# Fitting a helical minibinder to PhoB

A tyrosine stands out from a helix on the target, flanked by small aliphatic side chains and a scatter of acidic ones. This surface belongs to PhoB, an OmpR-family response regulator of the phosphate regulon, here from Sphingobacteriaceae.

Target sequence: MKRTNILVIEDDHAIRDIVSYVLWSEGYDVLTCDTLEPLEQIAACRPELIVLDEWINAREGTMLCKEIKKIHQLARVPVIILSTASDIEQIALSCKADGFVHKPFDVDVLLAEIKKCLTKNADAISHQ

Starting binder, a 63-residue minibinder: MNFLELFREFIEAYDDKMSPSAKSQADKLFRRLERVEDKGDDEDLEEFFEPFIDYILSLIQSQ

Co-folded model of the target and the binder:
Amino acid sequence: MKRTNILVIEDDHAIRDIVSYVLWSEGYDVLTCDTLEPLEQIAACRPELIVLDEWINAREGTMLCKEIKKIHQLARVPVIILSTASDIEQIALSCKADGFVHKPFDVDVLLAEIKKCLTKNADAISHQ
Amino acid sequence: MNFLELFREFIEAYDDKMSPSAKSQADKLFRRLERVEDKGDDEDLEEFFEPFIDYILSLIQSQ
């Protein structure tokens, strides 16, 4: 049985490790990054969903989200933004992210957002 | 060393400092760690002791 591949991009090691652990315990395959990687390297991971912090080492992760949505290899991959920002919904909309989760987060809220994005993406594929 | 017992002792020591929301998160994370131990993956528990502690402390600071 193939496990869904999730890429987590987060520079805070405690958040990265807790998210990785929770997703692994739910049956996902998890890859982690603590930096903004080139799109070629992200595409090589063949992620089925990306969890992306708004800020990675003081750089804007939302710019990476915009770039992801522009290339055919990754444009259909759901992206969930993690942020402490009170206007996170507007931030997610502006970079065309598929979902968002406030930090600090309830692990069940994160899991629900992931399942929602994966289900929505699967339905879109099946109606084409 | 029993890392689940250390996690439990930490949660109990900070019980008075946690909001109901923080307690709910700590309990959920602890239950997930229990499932890992039940499956015999004790080495993972050692790796997650400090991240677990750090995350719970961050929840306390945010309340």

Every structure and every verdict on binding below came from computation, not measurement.

The starting binder approached with its second and third helices. Helix 2 met the target's Tyr21, Val22, Ser25 and Glu26, along with the stretch from Asp106 to Asp108. Helix 3 lay against the target's Asp17, Ile18 and Tyr21, and reached the loop bearing Pro104 and Phe105. Each step mutated the incumbent, the best design so far, and was compared with it. All mutations were in the binder.

## 1. K28Y + L33Y

Following K28Y + L33Y, the binder was predicted to bind less tightly. In helix 2, Lys28 had formed salt bridges with the target's Asp106 and Asp108, while Leu33 had packed against its Tyr21 and hydrogen-bonded to it through the backbone. The variant could not be placed reliably on the target. Lost charge or added bulk might have been responsible, but the two mutations could not be separated.

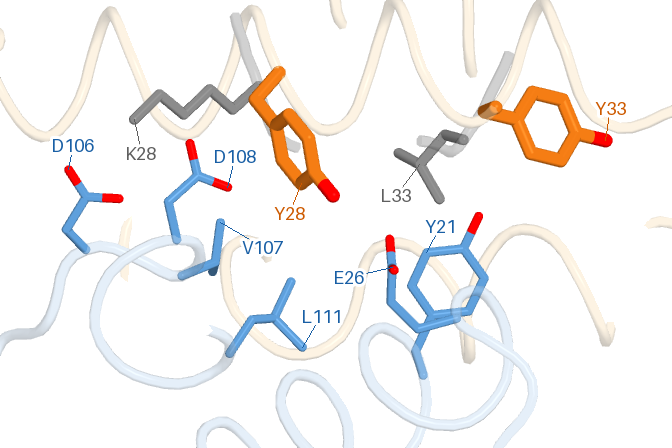
K28Y + L33Y laid onto the earlier pose, with old side chains in gray, new ones in orange and target residues, including Tyr21, Asp106 and Asp108, in blue. In every panel, a dashed line is a polar contact in that particular model; only those that persist from model to model count as bonds in the text.

## 2. K28S

Here K28S was examined, and predicted binding was diminished by it. Again no dependable pose emerged, this time after a single mutation. Serine is short and neutral, so the likely cost was the loss of a positive charge able to reach both target aspartates.

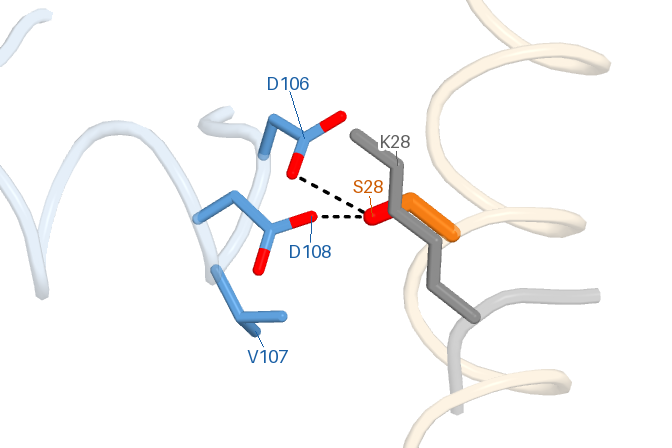
K28S beside the target's Asp106, Val107 and Asp108.

## 3. R35M

In our computational screen, R35M was predicted to leave binding essentially unchanged. Arg35, in helix 2, had only grazed the target's Glu26, and methionine found no lasting partner. The binder's Leu59 also lost its packing on Pro104. This peripheral charge apparently contributed little, and the incumbent stayed.

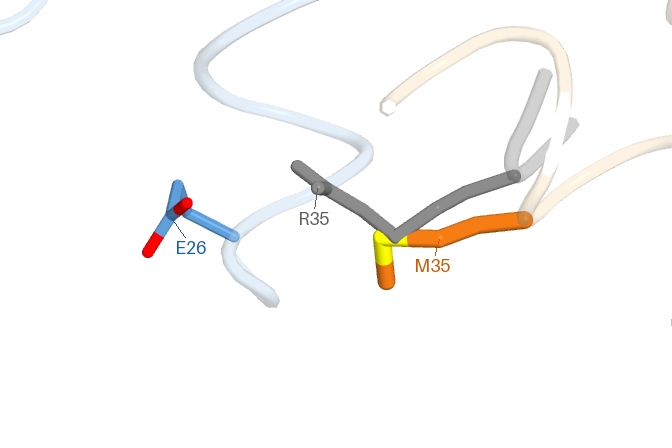
R35M near the target's Glu26.

## 4. R32G + L33E

Once R32G + L33E was introduced, the design became a weaker binder in the model. Arg32 had engaged the target's Tyr21, Val22 and Ser25 and formed salt bridges with Glu26 and Asp108. Glycine removed that side chain and tends to loosen helices, while glutamate put a charge where Leu33 had packed on Tyr21. Either could explain why no convincing complex was found.

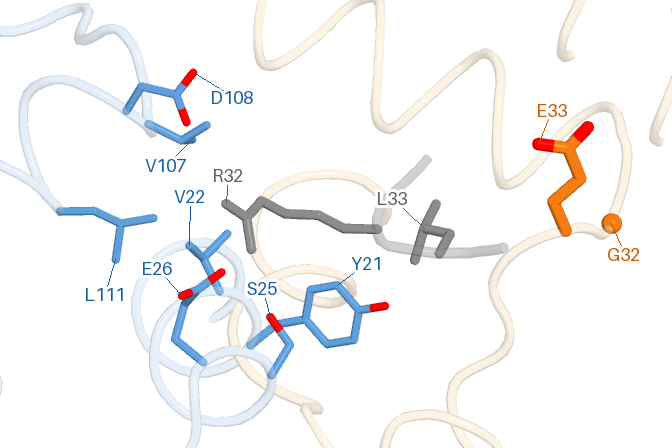
R32G + L33E laid onto the earlier pose, near the target's Tyr21, Val22, Ser25, Glu26 and Asp108.

## 5. V36T + F52V

Variant V36T + F52V was annotated as strongly enhancing predicted affinity. Val36, in helix 2, had packed on the target's Tyr21. Threonine, similar in shape but carrying a hydroxyl, hydrogen-bonded to that tyrosine and packed on Trp24. In helix 3, Phe52 had scarcely reached the target's Ile18, whereas the smaller valine packed on both Ile18 and Tyr21.

The binder's Asp44 and Phe48 also gained contact with Trp24, although Arg32 lost its bridge to Asp108. The helices may have settled more snugly around the target's aromatic rings, but neither mutation could be credited alone. The pair became the incumbent.

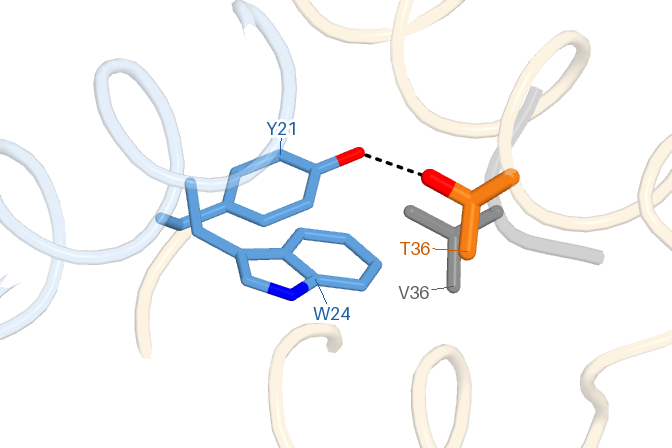
V36T with the target's Tyr21 and Trp24.

## 6. K39R

Following K39R, the binder was expected to bind about as tightly as the incumbent. Lys39, in helix 2, had brushed the target's Ser25, and arginine merely brushed Trp24 and Ser25. The binder's Tyr55 gained packing on Phe105, but this exchange of positive residues at the rim was not kept.

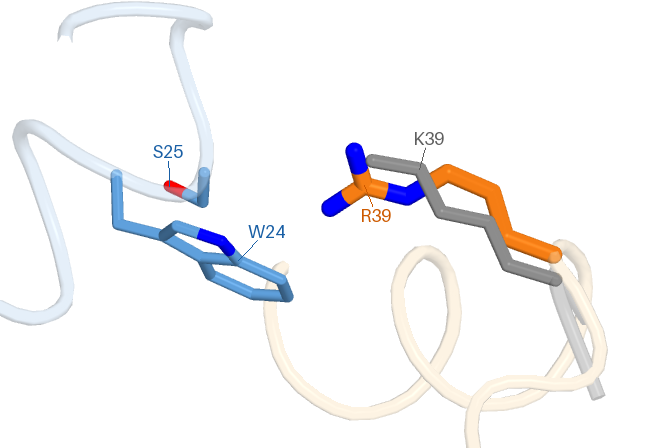
K39R near the target's Trp24 and Ser25.

## 7. E50N + P51A

Here E50N + P51A was examined, and computed binding was enhanced by it. Neither glutamate nor asparagine at position 50 held a contact with the target. Pro51 had packed on the target's Asp17, while alanine packed on Ala14. Elsewhere, the binder's Thr36 and Leu45 gained packing on Tyr21 and Phe48 on Ile18, as Arg32 and Leu33 gave up their backbone hydrogen bonds to Tyr21.

Replacing proline may have relaxed helix 3, and removing a negative charge may have suited this acidic target. Both mutations were carried forward, their shares unresolved.

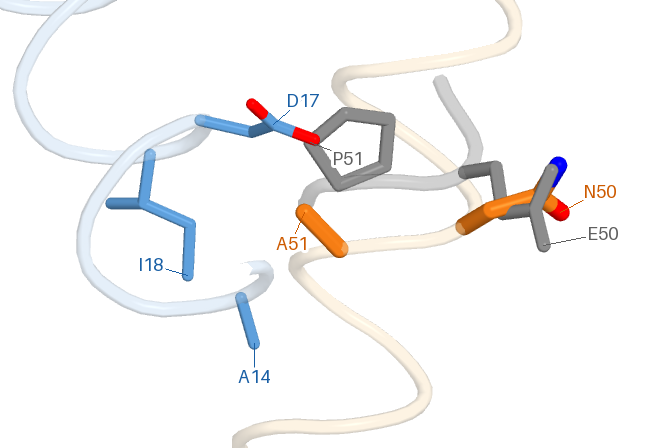
E50N + P51A with the target's Ala14, Asp17 and Ile18.

## 8. L59M

In our computational screen, L59M was predicted to weaken binding. Leu59, late in helix 3, had rested on the target's Pro104, but methionine kept no stable contact. The more flexible side chain may have failed to settle on the proline ring in this background.

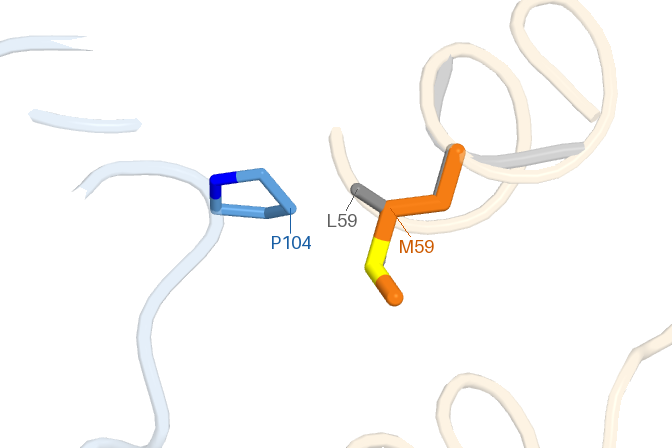
L59M beside the target's Pro104.

## 9. R32K + D54T

Once R32K + D54T was introduced, the design became a weaker binder by prediction. Lysine preserved the arginine's contacts with the target's Val22, Ser25 and Glu26. In helix 3, Asp54 had packed against and hydrogen-bonded to the target's His13, whereas threonine only packed on Ala14. The binder's Leu29 also left Ile18. These losses offered a plausible explanation, without establishing which mutation was at fault.

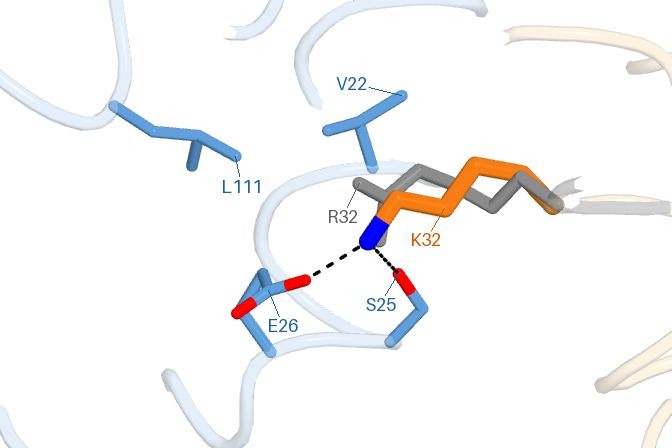
R32K with the target's Val22, Ser25, Glu26 and Leu111.

## 10. R32A + A51V

Variant R32A + A51V was annotated as sharply lowering predicted affinity. Alanine at position 32 lost the packing on the target's Val22 and the bridge to Glu26, and hardly reached Ser25. Val51 traded Ala14 for Asp17, Ile18 and Tyr21, while the binder's Thr36 and Leu45 lost hold of Tyr21. The new packing evidently did not compensate, and the larger valine may itself have disturbed the fit.

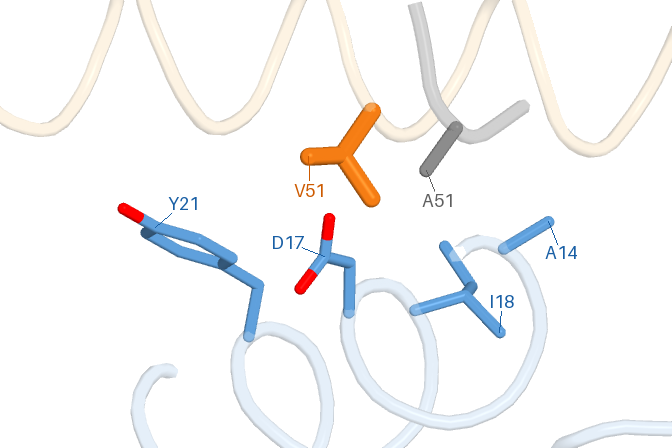
A51V with the target's Ala14, Asp17, Ile18 and Tyr21.

## 11. S58Y

Following S58Y, the binder was predicted to bind much more tightly. Ser58, in helix 3, had made no sustained contact. Tyrosine packed on the target's Ile15 and Pro104, its broad ring apparently covering a hydrophobic patch that serine could not reach.

The binder's Leu29 regained Val107 and Arg32 recovered its bridge to Asp108. Thr36 left Tyr21 for packing on Ser25, so its hydrogen bond to the tyrosine was apparently dispensable. This variant became the incumbent.

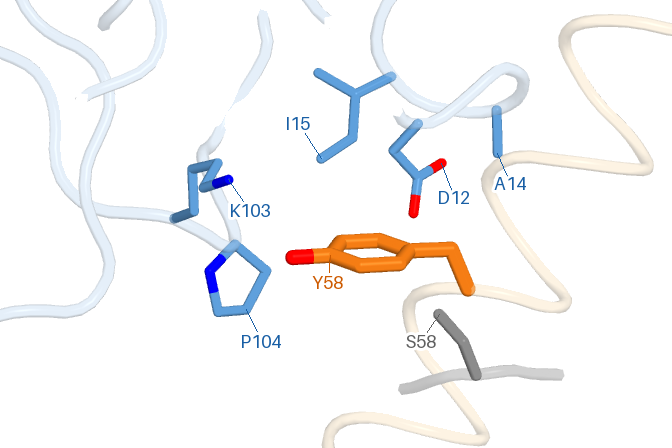
S58Y with the target's Ala14, Ile15, Lys103 and Pro104.

## 12. K28E

Here K28E was examined, and modelled binding was diminished by it. Lysine's salt bridges to the target's Asp106 and Asp108 disappeared. Glutamate packed on Asp108, but brought like charges together in doing so. As with serine earlier, the result suggested that this acidic pair favored a positive partner.

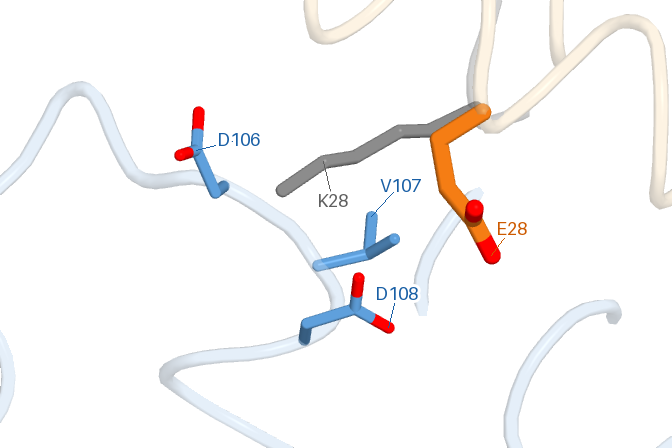
K28E beside the target's Asp106, Val107 and Asp108.

## 13. R32I

In our computational screen, R32I was predicted to weaken binding greatly. Isoleucine packed on the target's Tyr21 and Val22 but could not replace the salt bridges to Glu26 and Asp108. The binder's Leu29 also lost Ile18 and Val107, and a new bridge from Arg35 to Glu26 did not rescue the design. This single mutation isolated the value of Arg32, which probably lay in combining a long nonpolar stem with a charged tip.

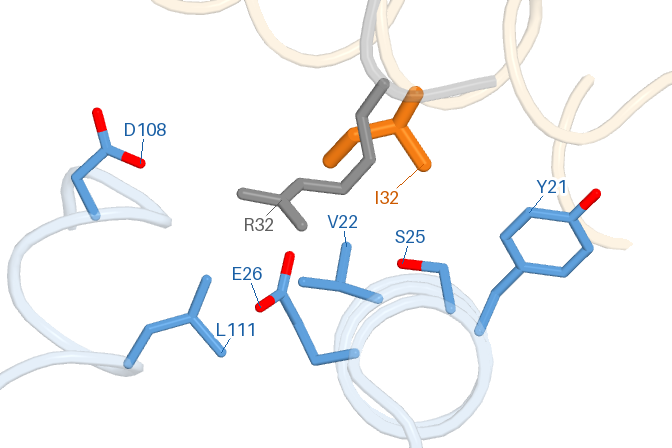
R32I with the target's Tyr21, Val22, Ser25, Glu26 and Asp108.

## 14. D54S + Y55A

Once D54S + Y55A was introduced, the design became a far weaker binder in the model. In the incumbent, Asp54 had packed on the target's Ala14, close to the like charge of Asp17. Tyr55 had packed on Ile18 and Phe105 and hydrogen-bonded to the Phe105 backbone. The variant had no trustworthy pose. Losing the tyrosine seemed the likelier cause, though it was not tested alone.

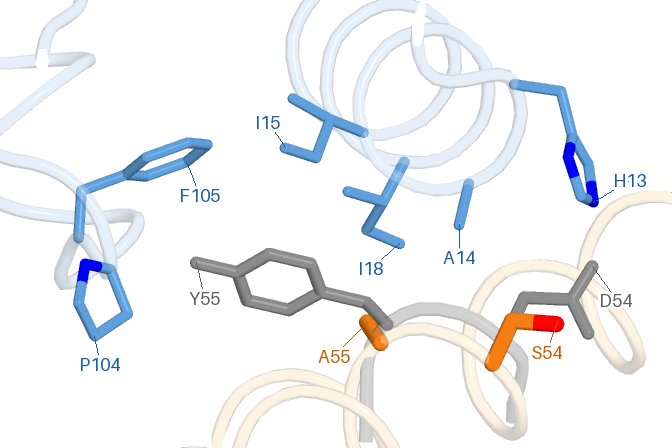
D54S + Y55A with the target's Ala14, Ile18, Pro104 and Phe105.

## 15. K39Q + F48I

Variant K39Q + F48I was annotated as preserving predicted affinity. Glutamine dropped Lys39's glancing contacts with the target's Trp24 and Ser25. In helix 3, isoleucine retained Phe48's packing on Tyr21 and Trp24 but lost Ser25. The binder's Arg32 gained Tyr21 while losing its bridge to Asp108. An aliphatic side chain seemed adequate at position 48, but the incumbent stayed.

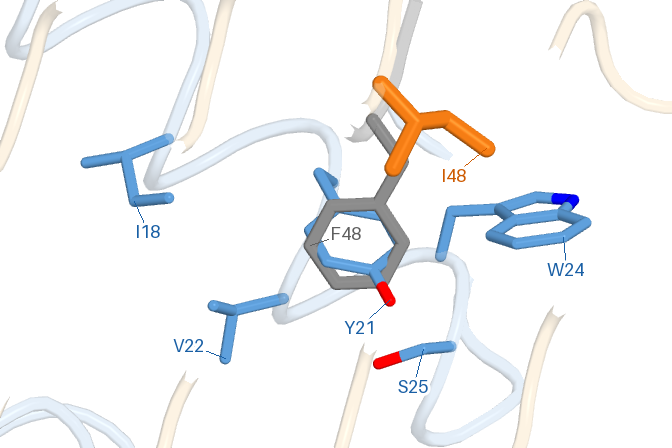
F48I with the target's Tyr21, Trp24 and Ser25.

## 16. L59M

Following L59M, now on a binder carrying Tyr58, binding was expected to be about as tight as the incumbent's. This time methionine packed on the target's Pro104, just as leucine had. The neighboring tyrosine may have steadied this end of the interface, which would explain why the same mutation fared differently in step 8. Leucine was retained.

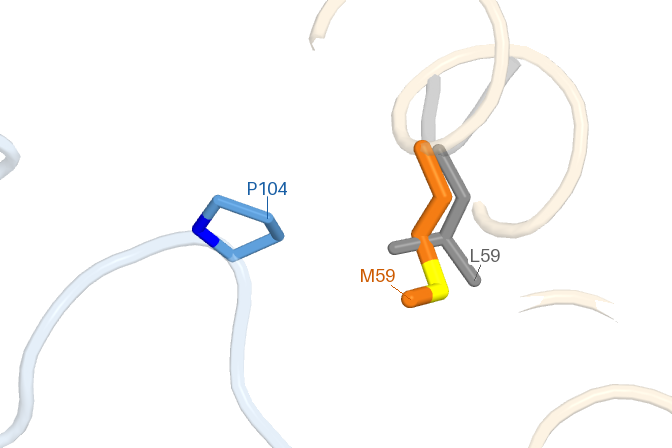
L59M with the target's Pro104.

## The resulting design

The best design came from step 11 and carried V36T + E50N + P51A + F52V + S58Y. Its modelled interface was confident, and its predicted binding was far stronger than that of the starting binder.

Final sequence: MNFLELFREFIEAYDDKMSPSAKSQADKLFRRLERTEDKGDDEDLEEFFNAVIDYILYLIQSQ

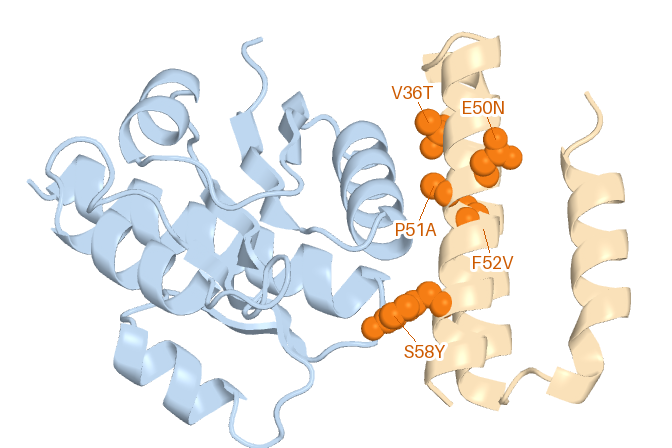
The whole final complex, with the target in pale blue, the binder in pale orange and side chains differing from the start as orange spheres.

## What the target wants from a binder

On helix 2, the predictions favored long, positive side chains: Lys28 facing the target's Asp106 and Asp108, and Arg32 reaching Glu26 and Asp108 across Val22 and Ser25. Between them, the binder's Leu29 supplied nonpolar packing on Ile18 and Val107.

On helix 3, they favored aromatic coverage between the target's helix and loop, with Tyr58 on Ile15 and Pro104, and Tyr55 on Ile18 and Phe105, its hydroxyl suited to bonding with the loop backbone. Around the target's Tyr21 and Trp24, they favored a hydrophobic residue at binder position 48 and compact ones at 36, 51 and 52, although that evidence came from paired mutations.

Binder positions 35 and 39 appeared tolerant, and position 59 accepted methionine only in the later background. The predictions argued against removing or reversing the charge at 28, putting short or purely hydrophobic residues at 32, and trimming 54 and 55 together.